The target is a DUF411 domain-containing protein, and the sequence shown may cover just one domain of it. The binder is an antibody Fv, made of a heavy and a light variable domain.

Target sequence: MINKYLKIAVVMLLSPAFANANEHNHADNHDVTPLELIVYKTPTCGCCKKWITHIEDKGIVAHSKDFRNIGNIKTKYGIKPNYRSCHTAVSRNGFAFEGHIPAKFIQQFLSEEHPNAIGLSVPAMPVGSPGMEVDDRFMPYNVLILFKDGTSKVYAKVKTYEEQF

Starting design: VH: QVQLVQSGAEVKKPGASVKVSCKASGYTFFALLLHWVRQAPGQRLEWMGWIELFEGKTKYSQKFQGRVTITRDTSASTAYMELSSLRSEDTAVYYCAGRPHIEGDSSGFEYWGQGTLVTVSS VL: DIQMTQSPSTLSASVGDRVTITCRASQSIEDYLAWYQQKPGKAPKLLIYDASTLQSGVPSRFSGSGSGTEFTLTISSLQPDDFATYYCQQLDELPYTFGQGTKVEIK

Structure prediction before any mutation:
Amino acid sequence: MINKYLKIAVVMLLSPAFANANEHNHADNHDVTPLELIVYKTPTCGCCKKWITHIEDKGIVAHSKDFRNIGNIKTKYGIKPNYRSCHTAVSRNGFAFEGHIPAKFIQQFLSEEHPNAIGLSVPAMPVGSPGMEVDDRFMPYNVLILFKDGTSKVYAKVKTYEEQF
Amino acid sequence: QVQLVQSGAEVKKPGASVKVSCKASGYTFFALLLHWVRQAPGQRLEWMGWIELFEGKTKYSQKFQGRVTITRDTSASTAYMELSSLRSEDTAVYYCAGRPHIEGDSSGFEYWGQGTLVTVSS
Amino acid sequence: DIQMTQSPSTLSASVGDRVTITCRASQSIEDYLAWYQQKPGKAPKLLIYDASTLQSGVPSRFSGSGSGTEFTLTISSLQPDDFATYYCQQLDELPYTFGQGTKVEIK
């Protein structure tokens, strides 16, 4: 029970090794300090790996941690069963990002102040969400904001594939 | 909610092959780790192998290695289990079963097909 | 292969009885254990996973306990719907082996 989840308890929050943008030609760069996430997933989750590729393509640094069961991590961050997906990403300041969330919404959320939020969730694995692409299929879905009091509301509606980018 | 619907019963002769299908309804097909399990009359359940349906990776029980092949057709939301070189001992009900990757790979099988009886007789 | 041994093989009980079924693994499987209920002609139904976590929709009279090599399924007050065969399964190492089953019969 607890022993399999205790193997995943140590999170080293490391600052990325990172060239200072000010040492170069003084060009404006929107991502001087990259966002980092620790991504908890199972070893066999192919869609999780593809989601990681998506967020990395958008400039997020992902540190994956593979565990056979990650239910304790979801419980630790207060993610109730009806909001759960196949992976859980956690920011340095303790927000949780559950499931196949488009990177832009993670970046947007972290640029805002949300004193009562747990984070964001895309429950389940909607076909066509980032990392869940299957041919030209797309299932419209909502990105939910989750609050510490157990409530949620719609953060963004994703009606088309293109709205994810 | 996932539903798994299997192909119908089959009667085979020793030495033949059988291919059992398992069609998933709903949008969660690609999130499944799908297992194949059989049960001979009056006997315990026996795990045969799994397929991870998004990328198609497989693992087989050593007992069935070389005789079992598990595949999927993503366009049809269907997995297949083929067992070759059939013997009378292969008479059993064959199940597909799975759980989404939500909490872990080893959390037991939440969804089960209805079962497919395969009878091998001379 | 990890051998899973259930006891008893058959158990006679009455409605309202407390029923206890045990499952022993031939080596430690930590808590990678599931319990299933199976009725004749039907697929197994998941009751308990991770040794003690109740599957959604399963009545609270079912509970699981144990870790390592010894596990228990308990039905606190047997109901008419609970007369069935029960299987444990380890999910620690391939192949994922099942116990031989425990048939719970009406007394």

The site is built from loops and short stretches of helix. It includes the segment from Thr42 to Cys47, a run from Arg68 to Gly71, and a largely nonpolar patch around Ala124, Met125, Met132 and Val134. Binder residues carry the prefix H: for heavy or L: for light, and target residues have none. Numbering is sequential along each chain and follows no antibody scheme.

All structures and effects on binding here are computed, and none has been tested by experiment.

## Position 91 in CDR-L3

Does L:L91D make a stronger binder, a weaker one, or no difference? A weaker one, by prediction.

L:Leu91 only grazes Arg68. The aspartate packs against it and forms a salt bridge and a backbone hydrogen bond. However, H:Asp105 loses its hydrogen bond to Thr42 and its packing on Thr44, and H:Ser107 lets go of Asn69. The new charge pair seems to come at the expense of the CDR-H3 contacts, so the leucine stays.

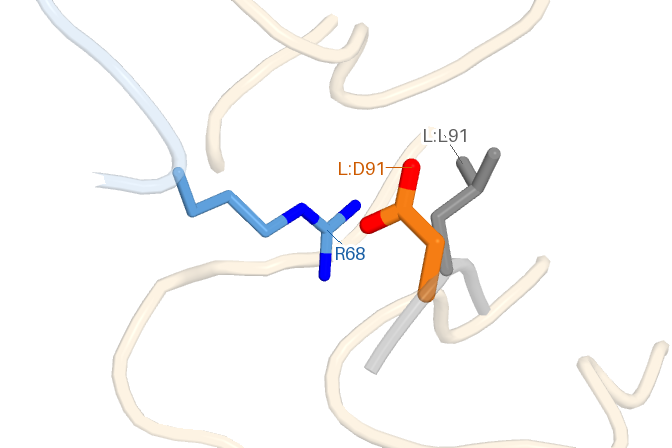
L:L91D beside Arg68, with the old side chain in gray, the new one in orange and the target in blue. These views use one predicted model apiece and draw its polar contacts as dashes; only those that persist from model to model count as bonds in the text.

## Position 27 in CDR-H1

What consequence does H:Y27I have for binding? Binding is predicted to weaken.

H:Tyr27 lies against Ala124 and Met139. With isoleucine, the complex cannot be modelled with confidence, so its contacts are unknown. A shorter, branched side chain may be unable to cover this surface as a flat ring does. The tyrosine is kept.

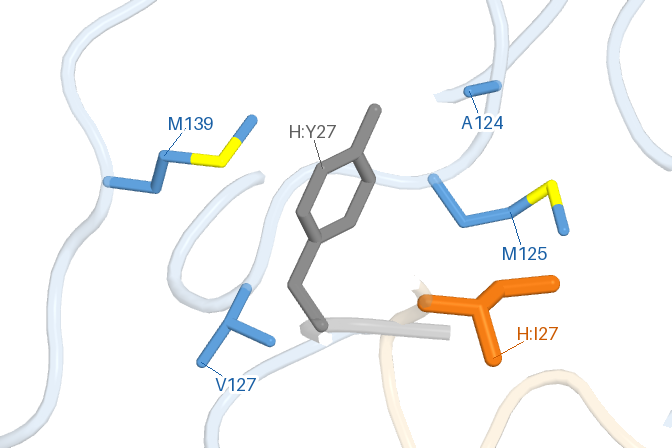
H:Y27I laid onto the earlier design's pose, near Ala124, Met125, Val127 and Met139.

## Position 32 in CDR-L1

Assume L:Y32K is introduced. Is binding predicted to drop? Yes, and sharply.

L:Tyr32 packs against Lys4 and Arg68, and the lysine variant has no reliable modelled arrangement. An aromatic ring can lie comfortably along positively charged side chains, whereas lysine would probably repel them. The edit is discarded.

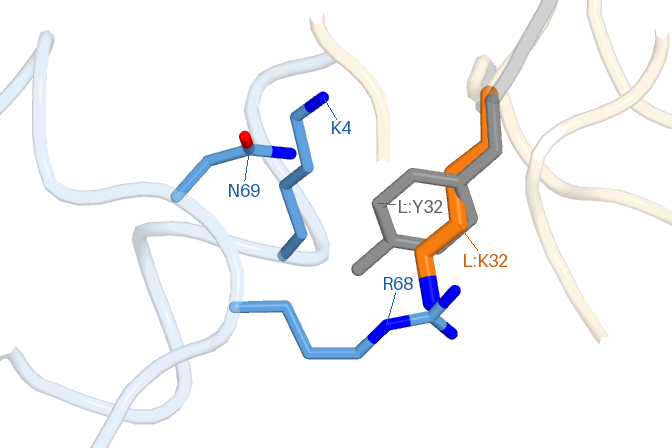
L:Y32K laid onto the earlier design's pose, with Lys4, Arg68 and Asn69.

## Position 57 in CDR-H2

Does H:K57G damage the interface? No, predicted binding holds at about the same level.

H:Lys57 sits near the like charge of Lys49. Glycine removes that pairing and makes no lasting contact, while H:Glu55 gains packing and a salt bridge with Lys50. These apparent gains bring no clear benefit, perhaps because exposed charges are screened by water. The starting design remains the best design so far.

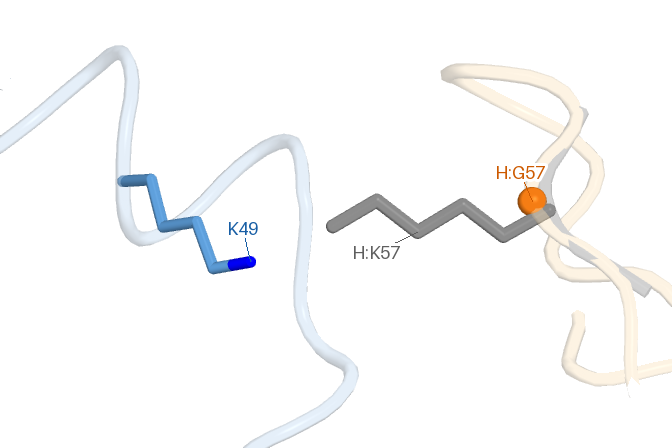
H:K57G near Lys49.

## Position 106 in CDR-H3

What is the verdict on H:S106A: tighter, looser or the same binding? Tighter, according to the prediction.

The serine hydrogen bonds to Asn69, whereas alanine packs against Arg68. Contacts around that arginine rearrange: it gains a salt bridge from H:Asp105 and a hydrogen bond from L:Tyr96, and loses its salt bridge to L:Asp92. H:Asp105 also gives up its hydrogen bond to Thr42 and its packing on Thr44. A small nonpolar group may help seat the arginine between the chains. This variant becomes the best design so far.

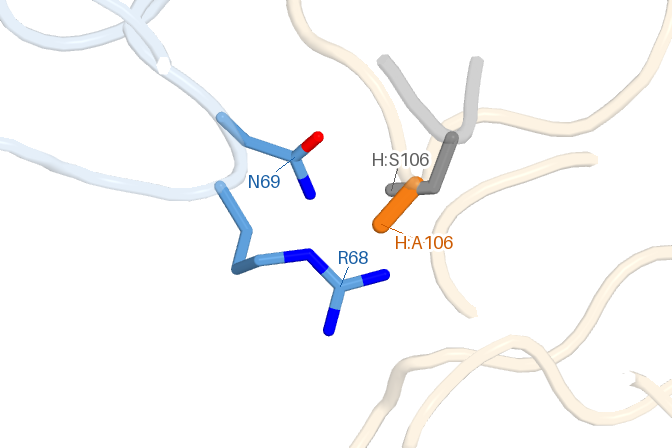
H:S106A beside Arg68 and Asn69.

## Position 92 in CDR-L3

Does the L:D92S variant bind less well than the best design so far? No, it is predicted to bind about as well.

L:Asp92 has already lost its salt bridge and now holds Arg68 through a backbone hydrogen bond. Serine keeps that bond, which probably explains why the charge is dispensable. With nothing gained, the aspartate stays.

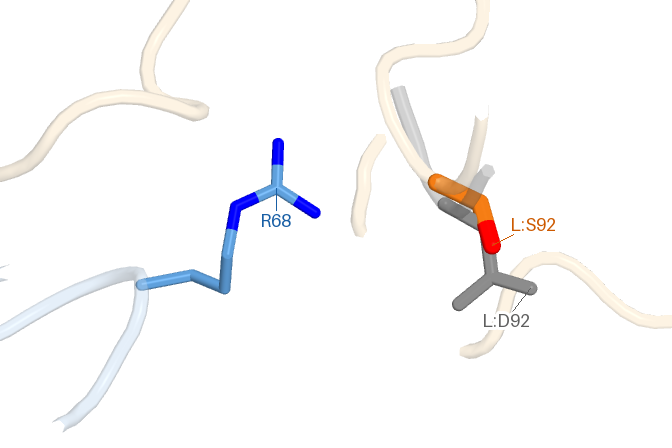
L:D92S beside Arg68.

## Combined edits in CDR-H2 and CDR-H3

Is H:E52D/E55D/E103Q/A106S a stronger binder, a weaker one, or unchanged? It is predicted to be much weaker.

Beforehand, H:Glu52 brushes Thr44 and Gly46, H:Glu55 packs on Gly46, H:Glu103 bonds backbone to backbone with Ile70, and H:Ala106 rests on Arg68. The variant gives no trustworthy structure to compare. It shortens two acidic side chains, neutralizes another and undoes the helpful alanine, but the loss cannot be assigned to any one edit. The set is dropped.

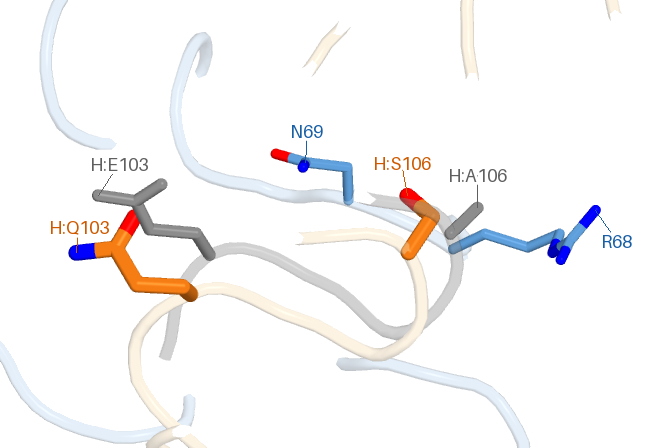
H:E103Q and H:A106S, shown with Arg68 and Asn69.

## Position 101 in CDR-H3

What does H:H101Y do to binding? Predicted binding becomes far weaker.

H:His101 hydrogen bonds to Thr42 and packs on Thr44 and Cys45. Tyrosine retains the packing and reaches Cys86 too, but loses the hydrogen bond. The position likely suits a compact ring with polar nitrogens, although the contacts alone hardly explain so large a fall. The histidine is retained.

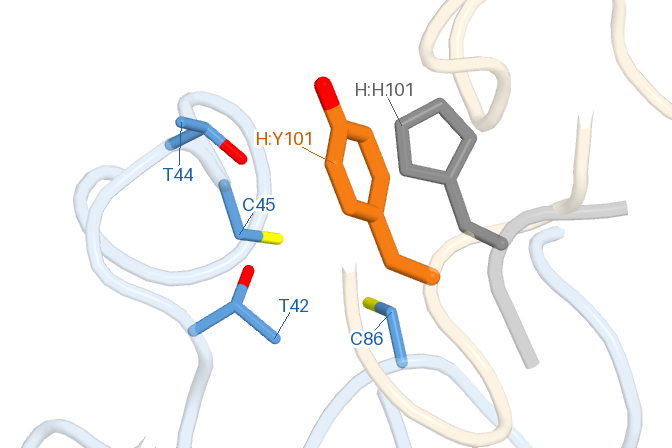
H:H101Y among Thr42, Thr44, Cys45 and Cys86.

## Position 102 in CDR-H3

Suppose H:I102S is made. Is binding predicted to drop? No, it is predicted to rise.

Isoleucine packs on Arg84 and Ser85, and serine touches only Ser85. H:Asp105 regains its hydrogen bond to Thr42 and its packing on Thr44, while losing its salt bridge to Arg68. H:His101 trades its contacts with Thr42 and Cys45 for packing on Cys86. A smaller, polar residue may let the loop settle better against this polar surface. The edit is carried forward alongside H:S106A.

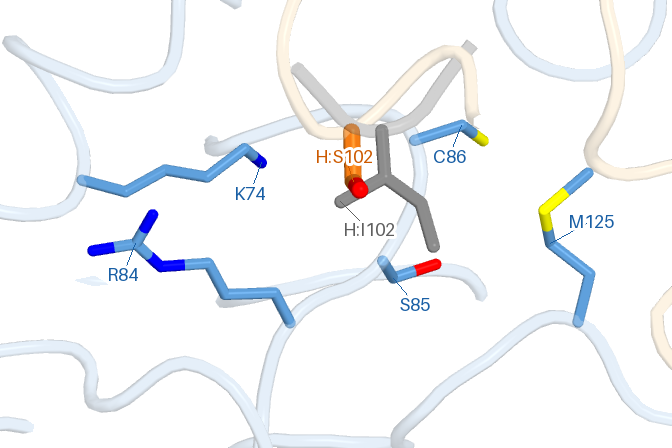
H:I102S with Lys74, Arg84, Ser85, Cys86 and Met125.

## Position 104 in CDR-H3

Does H:G104S harm the interface? Yes, predicted binding suffers.

H:Gly104 lightly touches Thr42, Arg68, Asn69 and Ile70. Serine hydrogen bonds to the Arg68 backbone and packs on Asn69, and the preceding residues pick up contacts with Lys74. In exchange, H:His101 leaves Cys86, H:Ser102 leaves Ser85, and H:Glu103 loses its backbone bond to Gly71, though it packs there instead. Even a small side chain appears to displace the loop, so glycine stays.

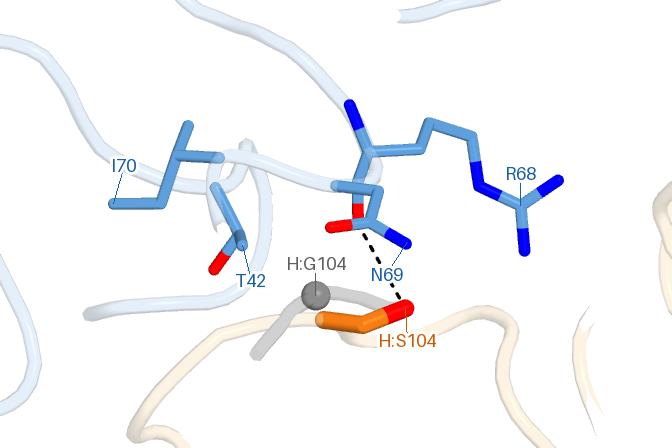
H:G104S among Thr42, Arg68, Asn69 and Ile70.

## Position 33 in CDR-H1

Is binding tighter, looser or the same with H:L33F? Looser, in the prediction.

H:Leu33 packs on Thr44, but the larger phenylalanine makes only glancing contact. H:Trp50 and H:His101 also lose their packing on Thr44, and H:Asp105 its hydrogen bond to Thr42. New contacts from H:Phe54 to Val134 and L:Asp92 to Arg68 do not compensate. The ring probably crowds the pocket that receives Thr44, and the leucine is kept.

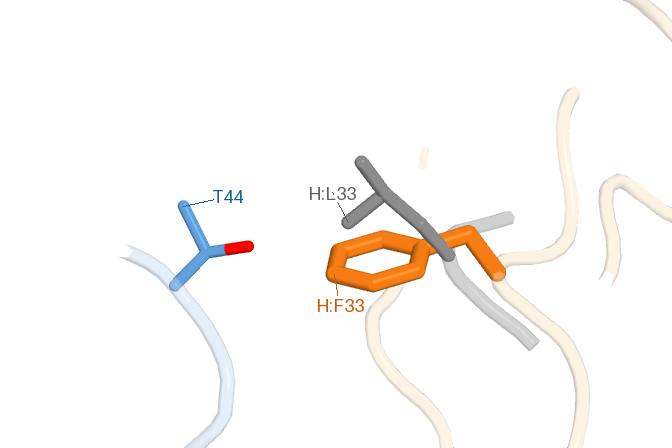
H:L33F beside Thr44.

## Position 105 in CDR-H3

Does H:D105N bind less well than the best design so far? Yes, far less well by prediction.

H:Asp105 packs on and hydrogen bonds to both Thr42 and Thr44, and its backbone pairs with that of Arg68. Asparagine keeps much of this but loses the Thr42 hydrogen bond and the Thr44 packing. H:His101 also leaves Thr44, and Arg68 exchanges its bond to L:Tyr96 for a salt bridge with L:Asp92. Since the two side chains are similar in shape, the charged carboxylate, a strong hydrogen bond acceptor, is probably what matters. The aspartate stays.

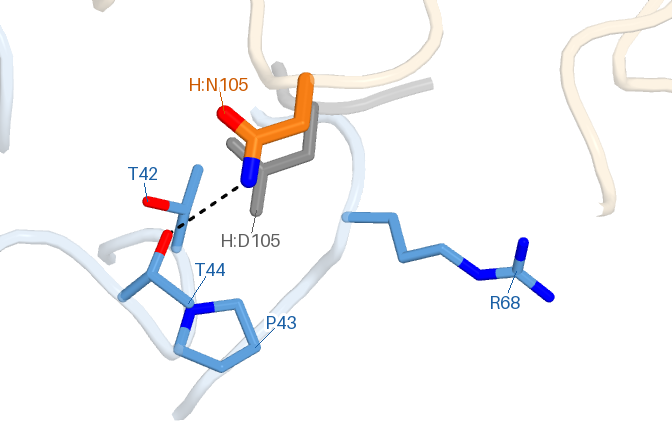
H:D105N with Thr42, Pro43, Thr44 and Arg68.

## Combined edits across the heavy-chain loops

Where does H:A31G/E55D/R99V/E103Q belong: stronger, weaker or unchanged? Among the stronger binders, as predicted by the modelling.

H:Gly31 skims Met125 just as alanine does, and position 99 has no stable target contact as either arginine or valine. H:Asp55 loses the glutamate's salt bridges to Lys49 and Lys50 and only grazes Gly46. H:Gln103 gives up the salt bridge to Arg84 but keeps the backbone bonds to Ile70 and Gly71.

Elsewhere, H:His101 recovers Thr42 and Cys45 and H:Phe54 packs on Gly46, while H:Ser102 loses Ser85 and H:Ser107 loses a hydrogen bond to Asn69. Closer seating on the Thr42 segment may outweigh the lost salt bridges, but no single edit can be credited. H:E55D and H:E103Q also appear in the earlier combination that fared badly, so their company evidently matters. All four edits are carried forward.

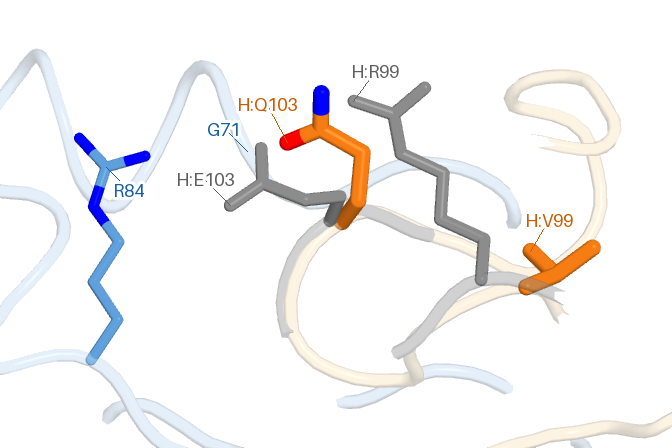
H:E103Q and H:R99V, shown with Gly71 and Arg84.

## Combined edits in both chains

What consequence does H:L33F/E52D/D105A with L:L91V have for binding? Binding is predicted to become far weaker.

Before the edits, H:Leu33 packs on Thr44, and H:Glu52 lightly touches Thr44 and Gly46. H:Asp105 bonds to Thr44 and Arg68, and L:Leu91 makes a backbone hydrogen bond with Arg68. The variant's placement is too uncertain to yield contacts. Earlier results make the phenylalanine and the missing carboxylate plausible causes, though neither is isolated here. None of these edits is kept.

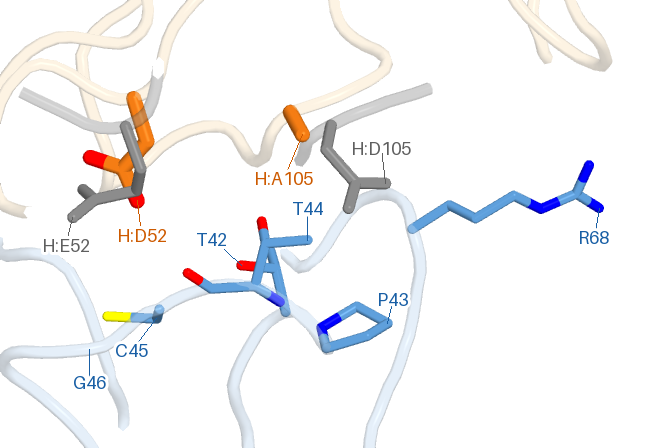
H:D105A and H:E52D, shown with the segment from Thr42 to Gly46 and with Arg68.

## The resulting design and its target

The best design overall carries H:A31G/E55D/R99V/I102S/E103Q/S106A and the original light chain. Its interface is modelled with confidence, and it is predicted to bind far better than the starting design.

Final design: VH: QVQLVQSGAEVKKPGASVKVSCKASGYTFFGLLLHWVRQAPGQRLEWMGWIELFDGKTKYSQKFQGRVTITRDTSASTAYMELSSLRSEDTAVYYCAGVPHSQGDASGFEYWGQGTLVTVSS VL: DIQMTQSPSTLSASVGDRVTITCRASQSIEDYLAWYQQKPGKAPKLLIYDASTLQSGVPSRFSGSGSGTEFTLTISSLQPDDFATYYCQQLDELPYTFGQGTKVEIK

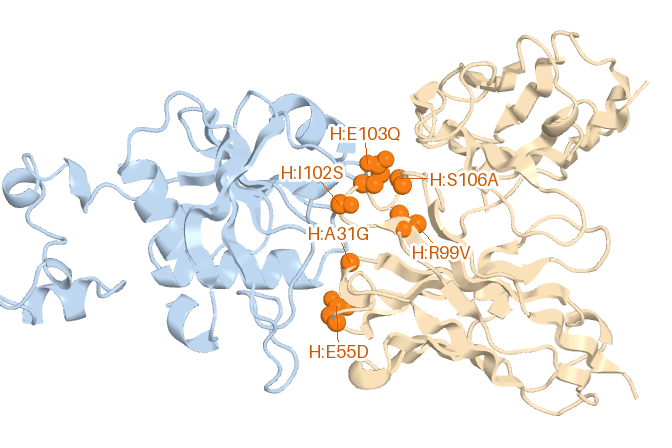
The whole final complex, with the target in pale blue, the binder in pale orange and the side chains that differ from the start as orange spheres.

The predictions favor a close fit around Thr42 and Thr44. That calls for a carboxylate at H:105, histidine at H:101, and leucine at H:33 packing alongside H:Trp50. At Arg68, they favor an aromatic ring at L:32 and a small nonpolar residue at H:106, supported by H:Asp105, L:Tyr96 and backbone bonds from L:91 and L:92.

CDR-H3 fares best with a small polar residue at H:102 and glycine at H:104, while the backbone of H:103 pairs with Ile70 and Gly71. Aromatic residues cover the nonpolar patch: H:Tyr27 lies on Ala124, and H:Phe30 and H:Phe54, neither of them varied, meet Met132.

The predictions argue against larger rings at H:33 or H:101, isoleucine at H:27, a positive charge at L:32, and neutralizing H:105. Charge matters little at H:57 and L:92, and a new salt bridge, as at L:91, is not worth having if it loosens the hold on Thr42 and Thr44.